# Minibinder replacements against SsrA-binding protein

The target is bacterial SsrA-binding protein.

Target sequence: MKVLNKNVRREFEILDTYEAGITLTGPEVKAIRTRGIKLDGSFVKIVGNEIHLINANIPIYEYADLENYDSKRTRKLLLHKKEILKLQSKLSQKPNLTIVPVSCYNKGSLIKLGIALGRGKKLWERKKVEKDTSEKRRMQKEVKEYLKK

Starting binder: DLEELFEEYEEDYDPDLVADLIQGFAEWAPETAKDEAREARRAAAVLKEILKKGKDLDEDERDALNMYIEYFEEYAAEAEEEAEEEEEEENQ

In silico complex, binder last:
């Protein structure tokens, strides 16, 4: 299983990527493995020493009593403190940065979340990228090199 | 910290207790990489005992436990590498 956040590169210039675990219940683990996670509109925020995945959707339709299940509940991420501190440092240096989820995937038996530092693109930057064919080729090269990692 | 959560366990398996243990680890702020590694290994050991003692675990619960055991073991190994780097820096 691998789920991509399809609009991330359209909306953000990706600067750095990181790999995190997600705190999940047993039913949520099953739901991700069978149907995946909906990452569109989600984001990541650091609060104190904790890092959170916000607004990501894991629907579980098999439970008859779903009134108590919040499919978009905030979920804590598992990331080494050294990495959290590095992210905080980079965010403080450039206040126009945010952390966005880019993918969710299996790594062996583990469920991992790919997250990235991103700078939001202005409308004119998105139009320029779509219009410039040589820039599209360069971006395609960068994506291929990223995927080889 | 994790011992307090485990001491509240009165049944063979309680999904809320397992979730609380994982959440408690995610909220914990280690002072050193050695502490981080030690507590991650302890978390893995506690989860292994739950898996071993569990009488009513279903396939999904066993899969989730095995996933977190492996996750904490990977996490601990990474923290042990960081602790070795910290010791080398202090000795220079």
């Amino acid at each position: 299983m691998k789920v991509l956040n399809k609009n991330v590169r359209r909306e953000f210039e990706i600067l750095d990527t990181y790999e995190a675990g997600i705190t999940l219940t047993g039913p949520e683990v099953k739901a991700i493995r069978t149907r995946g996670i909906k990452l569109d509109g989600s984001f990541v925020k650091i609060v104190g020493n904790e890092i959170h995945l916000i607004n990501a959707n894991i629907p579980i339709y098999e439970y008859a009593d779903l009134e108590n299940y919040d499919s978009k509940r905030t979920r804590k991420l598992l990331l080494h403190k050294k990495e959290i501190l590095k992210l905080q440092s980079k965010l403080s240096q450039k206040p126009n940065l945010t952390i966005v989820p880019v993918s969710c995937y299996n790594k062996g038996s583990l469920i991992k979340l790919g997250i990235a530092l991103g700078r939001g693109k202005k409308l004119w930057e998105r139009k320029k990228v779509e219009k410039d064919t040589s820039e599209k080729r360069r971006m395609q090269k960068e994506v291929k090199e990223y995927l080889k990692k | 910290d994790l011992e307090e959560l485990f001491e509240e366990y009165e049944e063979d398996y309680d999904p809320d207790l397992v979730a609380d243990l994982i959440q408690g680890f995610a909220e914990w702020a280690p002072e050193t990489a050695k502490d981080e590694a030690r507590e991650a290994r302890r978390a893995a050991a506690v989860l292994k005992e739950i898996l071993k003692k569990g009488k009513d675990l279903d396939e999904d619960e066993r899969d989730a436990l095995n996933m977190y055991i492996e996750y904490f073991e990977e996490y601990a190994a990474e923290a042990e590498e960081e602790a070795e780097e910290e010791e080398e820096e202090e000795n220079q």

Every structure and binding outcome described here is a computational prediction, not a measurement.

## A79L

Binder A79, in helix 4, becomes a larger leucine. The starting design, which serves as the reference, has no reliable placement on the target, so its residues have no assignable contacts. The mutant is a poorer predicted binder and also lacks a dependable pose.

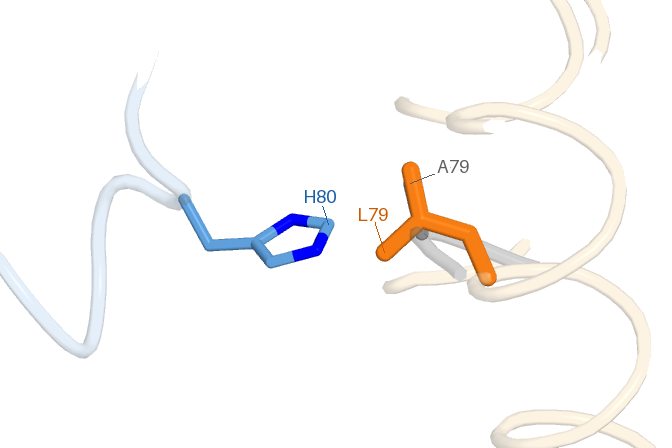
A79L near target H80, with the old side chain gray, the new one orange and target residues blue. In every panel, a dashed line is a polar contact in that particular model; some don't hold up in repeat predictions, and the text doesn't count them.

## M67F, Y68R and E70K

This mutant puts an aromatic ring and two positive charges on helix 4, at positions with no established partners. It scores below the reference in predicted binding. Its placement stays uncertain, and the three effects cannot be separated.

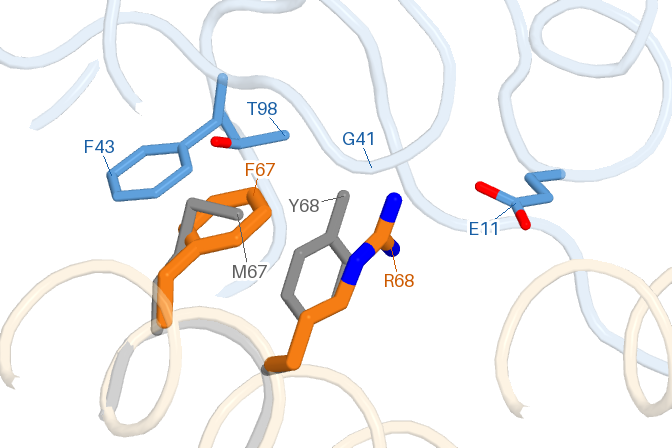
M67F and Y68R with target E11, G41, F43 and T98, the old binder overlaid on the new pose.

## E36R

In helix 3, arginine reverses the charge of E36, whose contacts are unknown. The replacement is computed to be unfavorable, and no trustworthy interface emerges to explain why.

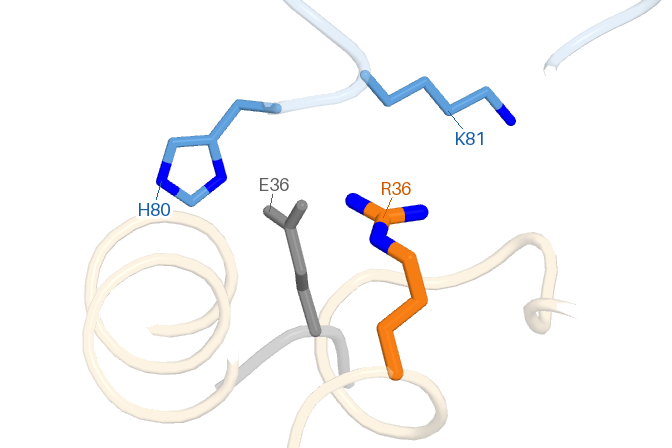
E36R beside target H80 and K81.

## Y75D

The large ring of Y75, in helix 4, gives way to a short acidic side chain. This is predicted to impair binding. Neither residue can be confidently matched to a target partner.

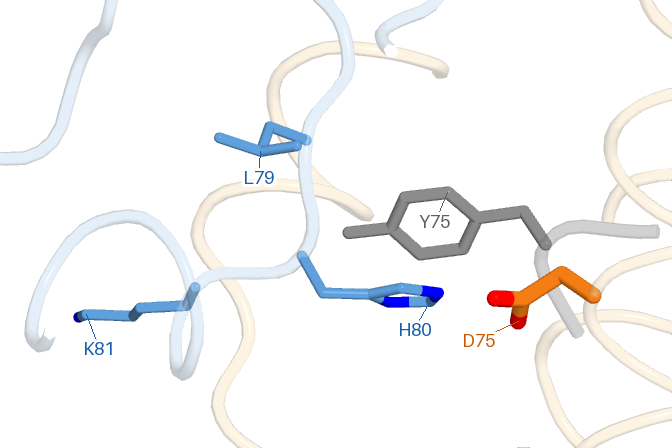
Y75D with target L79, H80 and K81.

## A26E

Glutamate adds length and negative charge at A26, a helix 2 position without defined contacts. The result is a predicted loss, with the docking still unresolved.

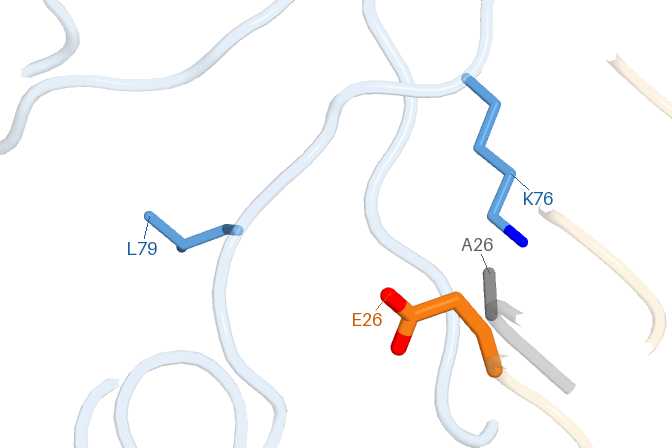
A26E with target K76 and L79, the old binder superposed on the new pose.

## Y75L

Leucine keeps binder position 75 hydrophobic but removes the tyrosine's ring and hydroxyl. The mutant is a poorer predicted binder. Without a credible pose, hydrophobic character alone appears not to substitute for tyrosine.

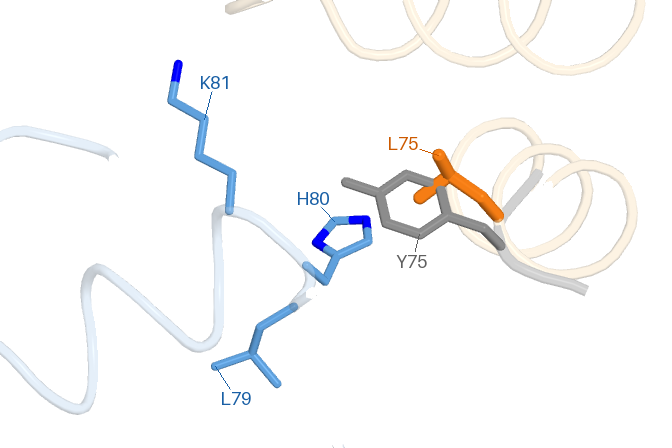
Y75L alongside target L79, H80 and K81.

## Y75K

The same tyrosine becomes a flexible, positively charged lysine. Predicted binding falls below the reference, and the pose remains uncertain. Acidic, aliphatic and basic replacements all trail Y75, suggesting that its ring or hydroxyl matters.

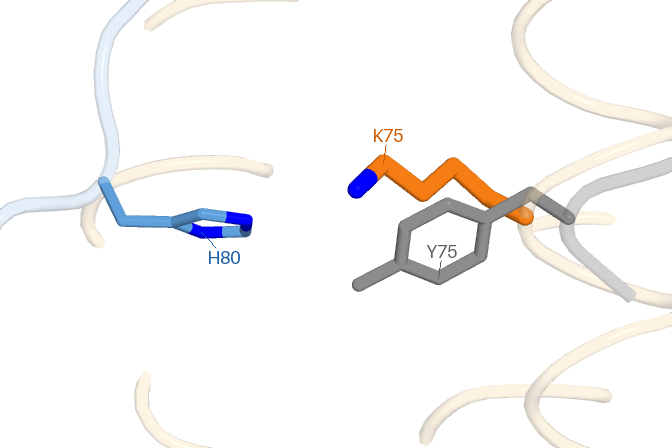
Y75K near target H80, with the old binder overlaid on the new pose.

## E36L, E74D and E78R

Three glutamates with no known partners change: helix 3 gains a leucine, and helix 4 an aspartate and an arginine. The combination is computed to be unfavorable. It yields no reliable contacts that could single out a cause.

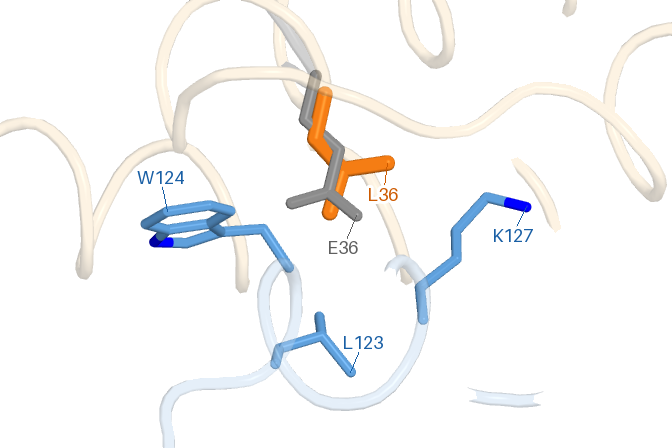
E36L with target L123, W124 and K127, the old binder superposed on the new pose.

## Q23E, E27G and Y71A

An acidic group moves from position 27 to 23 in helix 2, while helix 4 loses the ring of Y71. The original contacts are undetermined. Together the replacements are predicted to impair binding, for reasons the unsettled pose cannot reveal.

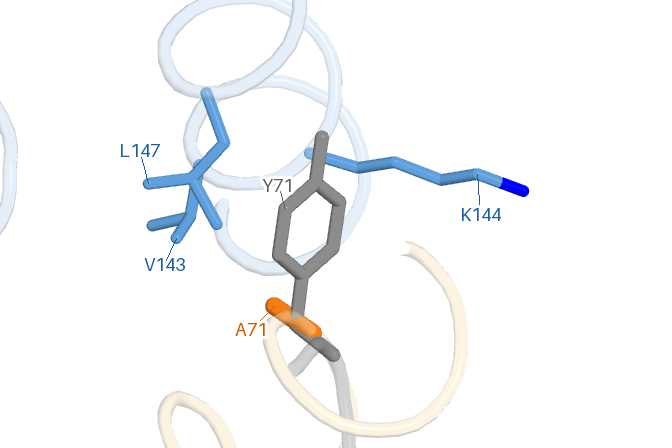
Y71A with target V143, K144 and L147, the old binder overlaid on the new pose.

## E36I

Branched, nonpolar isoleucine takes the place of binder E36. This is a predicted loss, again without a dependable placement. Every mutant lacking this glutamate has fared worse, hinting that its carboxylate is useful. The starting design remains the reference.

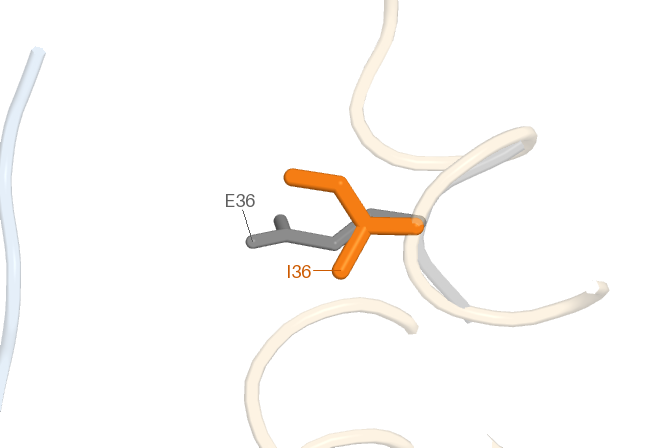
E36I, with the old binder superposed on the new pose and no target residue close enough to draw.

## A64Q

A64, in helix 4, has only a methyl side chain and no assignable contacts. Glutamine offers more reach and a neutral amide. The replacement is predicted to improve binding, and this mutant becomes the reference.

The binder now has a credible pose. Q64 hydrogen-bonds to the backbone of target L24 and lies against T25 and G26, where a target loop runs into a helix. An amide can pair with exposed backbone as a methyl group cannot, which probably helps fix the binder in place.

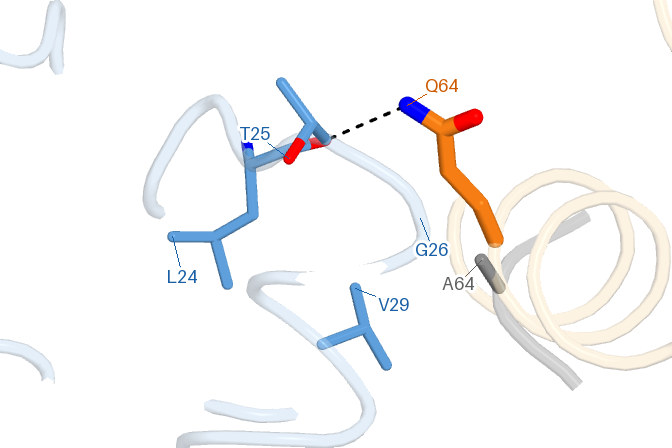
A64Q among target L24, T25, G26 and V29.

## A19L, E27G and A29D

In helix 2 of the reference, A19 makes no consistent target contact. Binder E27 forms a backbone hydrogen bond to target N49 and a salt bridge with K76, and rests against both K76 and the like-charged E50. Binder A29, in the following loop, touches target N49. The mutant is a much better predicted binder, and all three replacements join A64Q in the reference.

L19 now packs against target T23 and L24. G27 only grazes target N49 and E50, while D29 keeps the N49 contact and forms a salt bridge with target K81. Binder A26 gains contact with target K76, although the backbone hydrogen bonds from binder A26 and W28 to K81 disappear.

Added nonpolar contact, relief of repulsion near E50 and the new charge pair plausibly outweigh the lost interactions. No replacement can be credited alone, and E27G also appeared in an earlier, unfavorable combination.

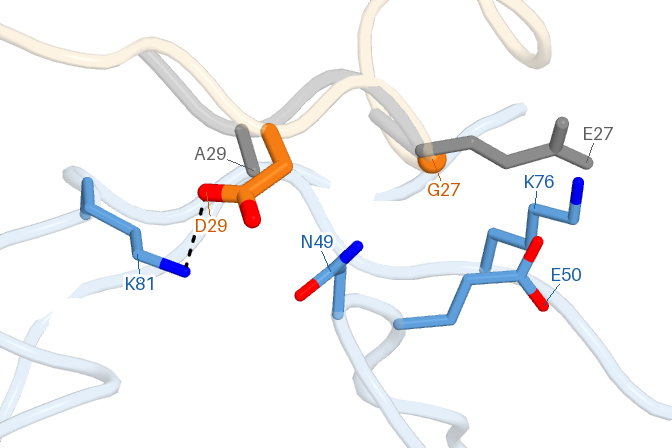
E27G and A29D with target N49, E50, K76 and K81.

## I22T, D29Q and E70N

Binder I22, in helix 2, leans on target T23, and D29 contacts target N49 and K81. On helix 4, E70 hydrogen-bonds to target S109 and packs against L110. The mutant scores below the reference in predicted binding and is set aside.

T22 still touches target T23, and binder Q23 picks up contact with K76. Q29 gains a hydrogen bond to N49 but, being neutral, loses the K81 salt bridge. The shorter N70 keeps the S109 bond without packing on L110. The missing charge pair and reduced packing may both contribute.

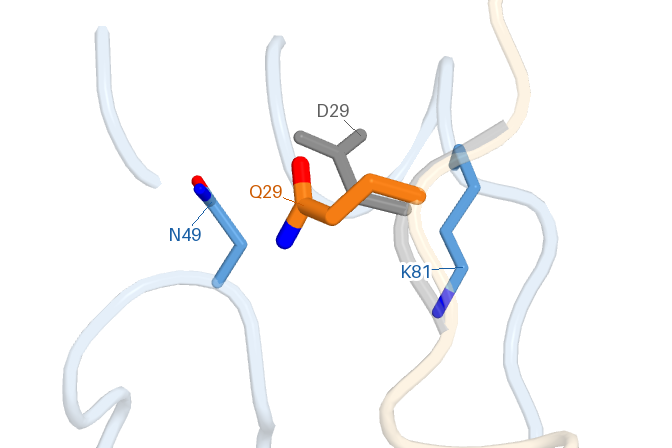
D29Q beside target N49 and K81.

## D60N, E70Q and Y71N

All three positions lie on helix 4. D60 sits against target G26 and K30, forming a salt bridge with the lysine, and E70 engages target S109 and L110. Y71 covers target G21 and L78 and hydrogen-bonds to the L78 backbone. The combination produces a large predicted loss, so the reference stays.

The mutant can no longer be placed reliably. Two negative charges vanish, and asparagine is too small to supply a tyrosine's packing surface. Either could undermine the interface, but their shares are unknown.

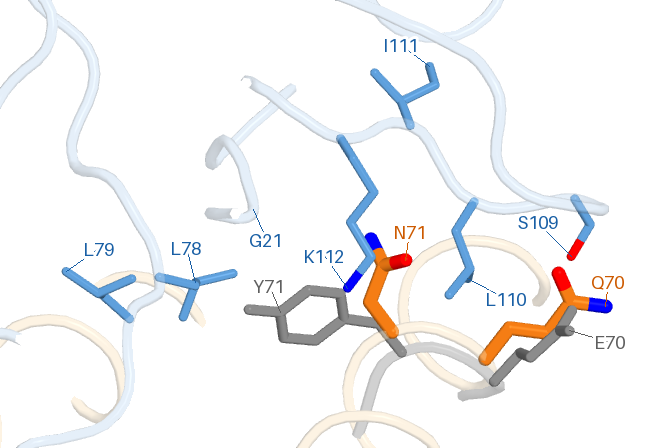
Y71N and E70Q with target G21, L78, S109, L110 and K112, the mutant overlaid on the reference pose.

## Q23N, D63Q and Y71F

Binder Q23, in helix 2, touches target T23. On helix 4, D63 forms a salt bridge with target R33, and Y71 meets target G21 and L78. Predicted binding is essentially unchanged, and the reference is retained.

N23 keeps its packing and adds a hydrogen bond to target T23 and a backbone hydrogen bond to K76. Q63 only brushes R33. F71 loses the bond to the L78 backbone, but still covers G21 and L78 and also contacts target K112. The ring may matter more than the hydroxyl here, though gains at position 23 could mask losses elsewhere.

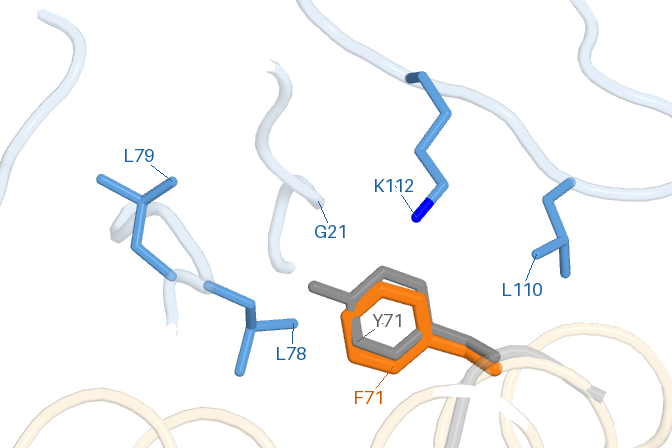
Y71F with target G21, L78, L79, L110 and K112.

## Y68I, E74Q and E82D

On helix 4, Y68 hydrogen-bonds to the backbone of target I22 and L24 and rests on L78. Binder E74 and E82 form salt bridges with target K112 and K82, respectively, and E82 also packs against its partner. The mutant is computed to be strongly unfavorable and is not carried forward.

No dependable pose remains. Isoleucine has no hydroxyl to offer the target backbone, glutamine cannot form a salt bridge, and aspartate has less reach than glutamate. Any of these could contribute.

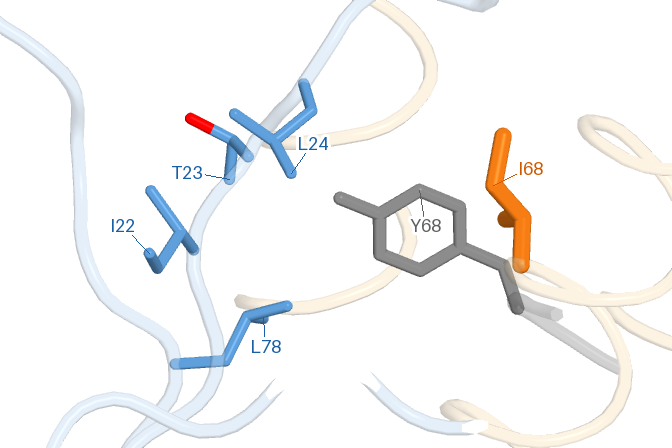
Y68I with target I22, T23, L24 and L78, the mutant superposed on the reference pose.

## Resulting design

The best design carries A19L, E27G, A29D and A64Q. It is a far better predicted binder than the start, with a confidently modelled interface.

Final binder: DLEELFEEYEEDYDPDLVLDLIQGFAGWDPETAKDEAREARRAAAVLKEILKKGKDLDEDERDQLNMYIEYFEEYAAEAEEEAEEEEEEENQ

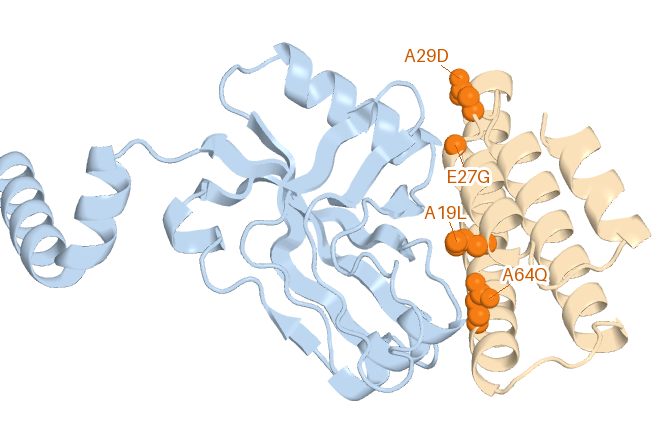
The whole final complex, with the target pale blue, the binder pale orange and side chains that differ from the start as orange spheres.

## What the predictions favor

Helix 4 carries most of the modelled interface. The predictions favor side chains that both pack and hydrogen-bond to the target backbone: Q64 at target L24, Y68 at I22 and L24, and Y75 at L79. Position 71 appears to need an aromatic ring over target G21 and L78. Nonpolar contact comes from binder M67 against target V29, L110 and I111, and from binder L19 and I22 around target T23.

Acidic binder residues suit the target's basic ones: D29 pairs with K81, D60 with K30, E74 with K112 and E82 with K82, while the pairing of D63 with R33 looks more dispensable. Binder E36 and E78 hydrogen-bond to target H80, and binder E70 to target S109.

The predictions argue against replacing E36 or Y75. On the weaker evidence of combined replacements, they also disfavor removing the rings at 68 and 71, neutralizing the acids that face lysines, or placing an acid at position 27, next to target E50.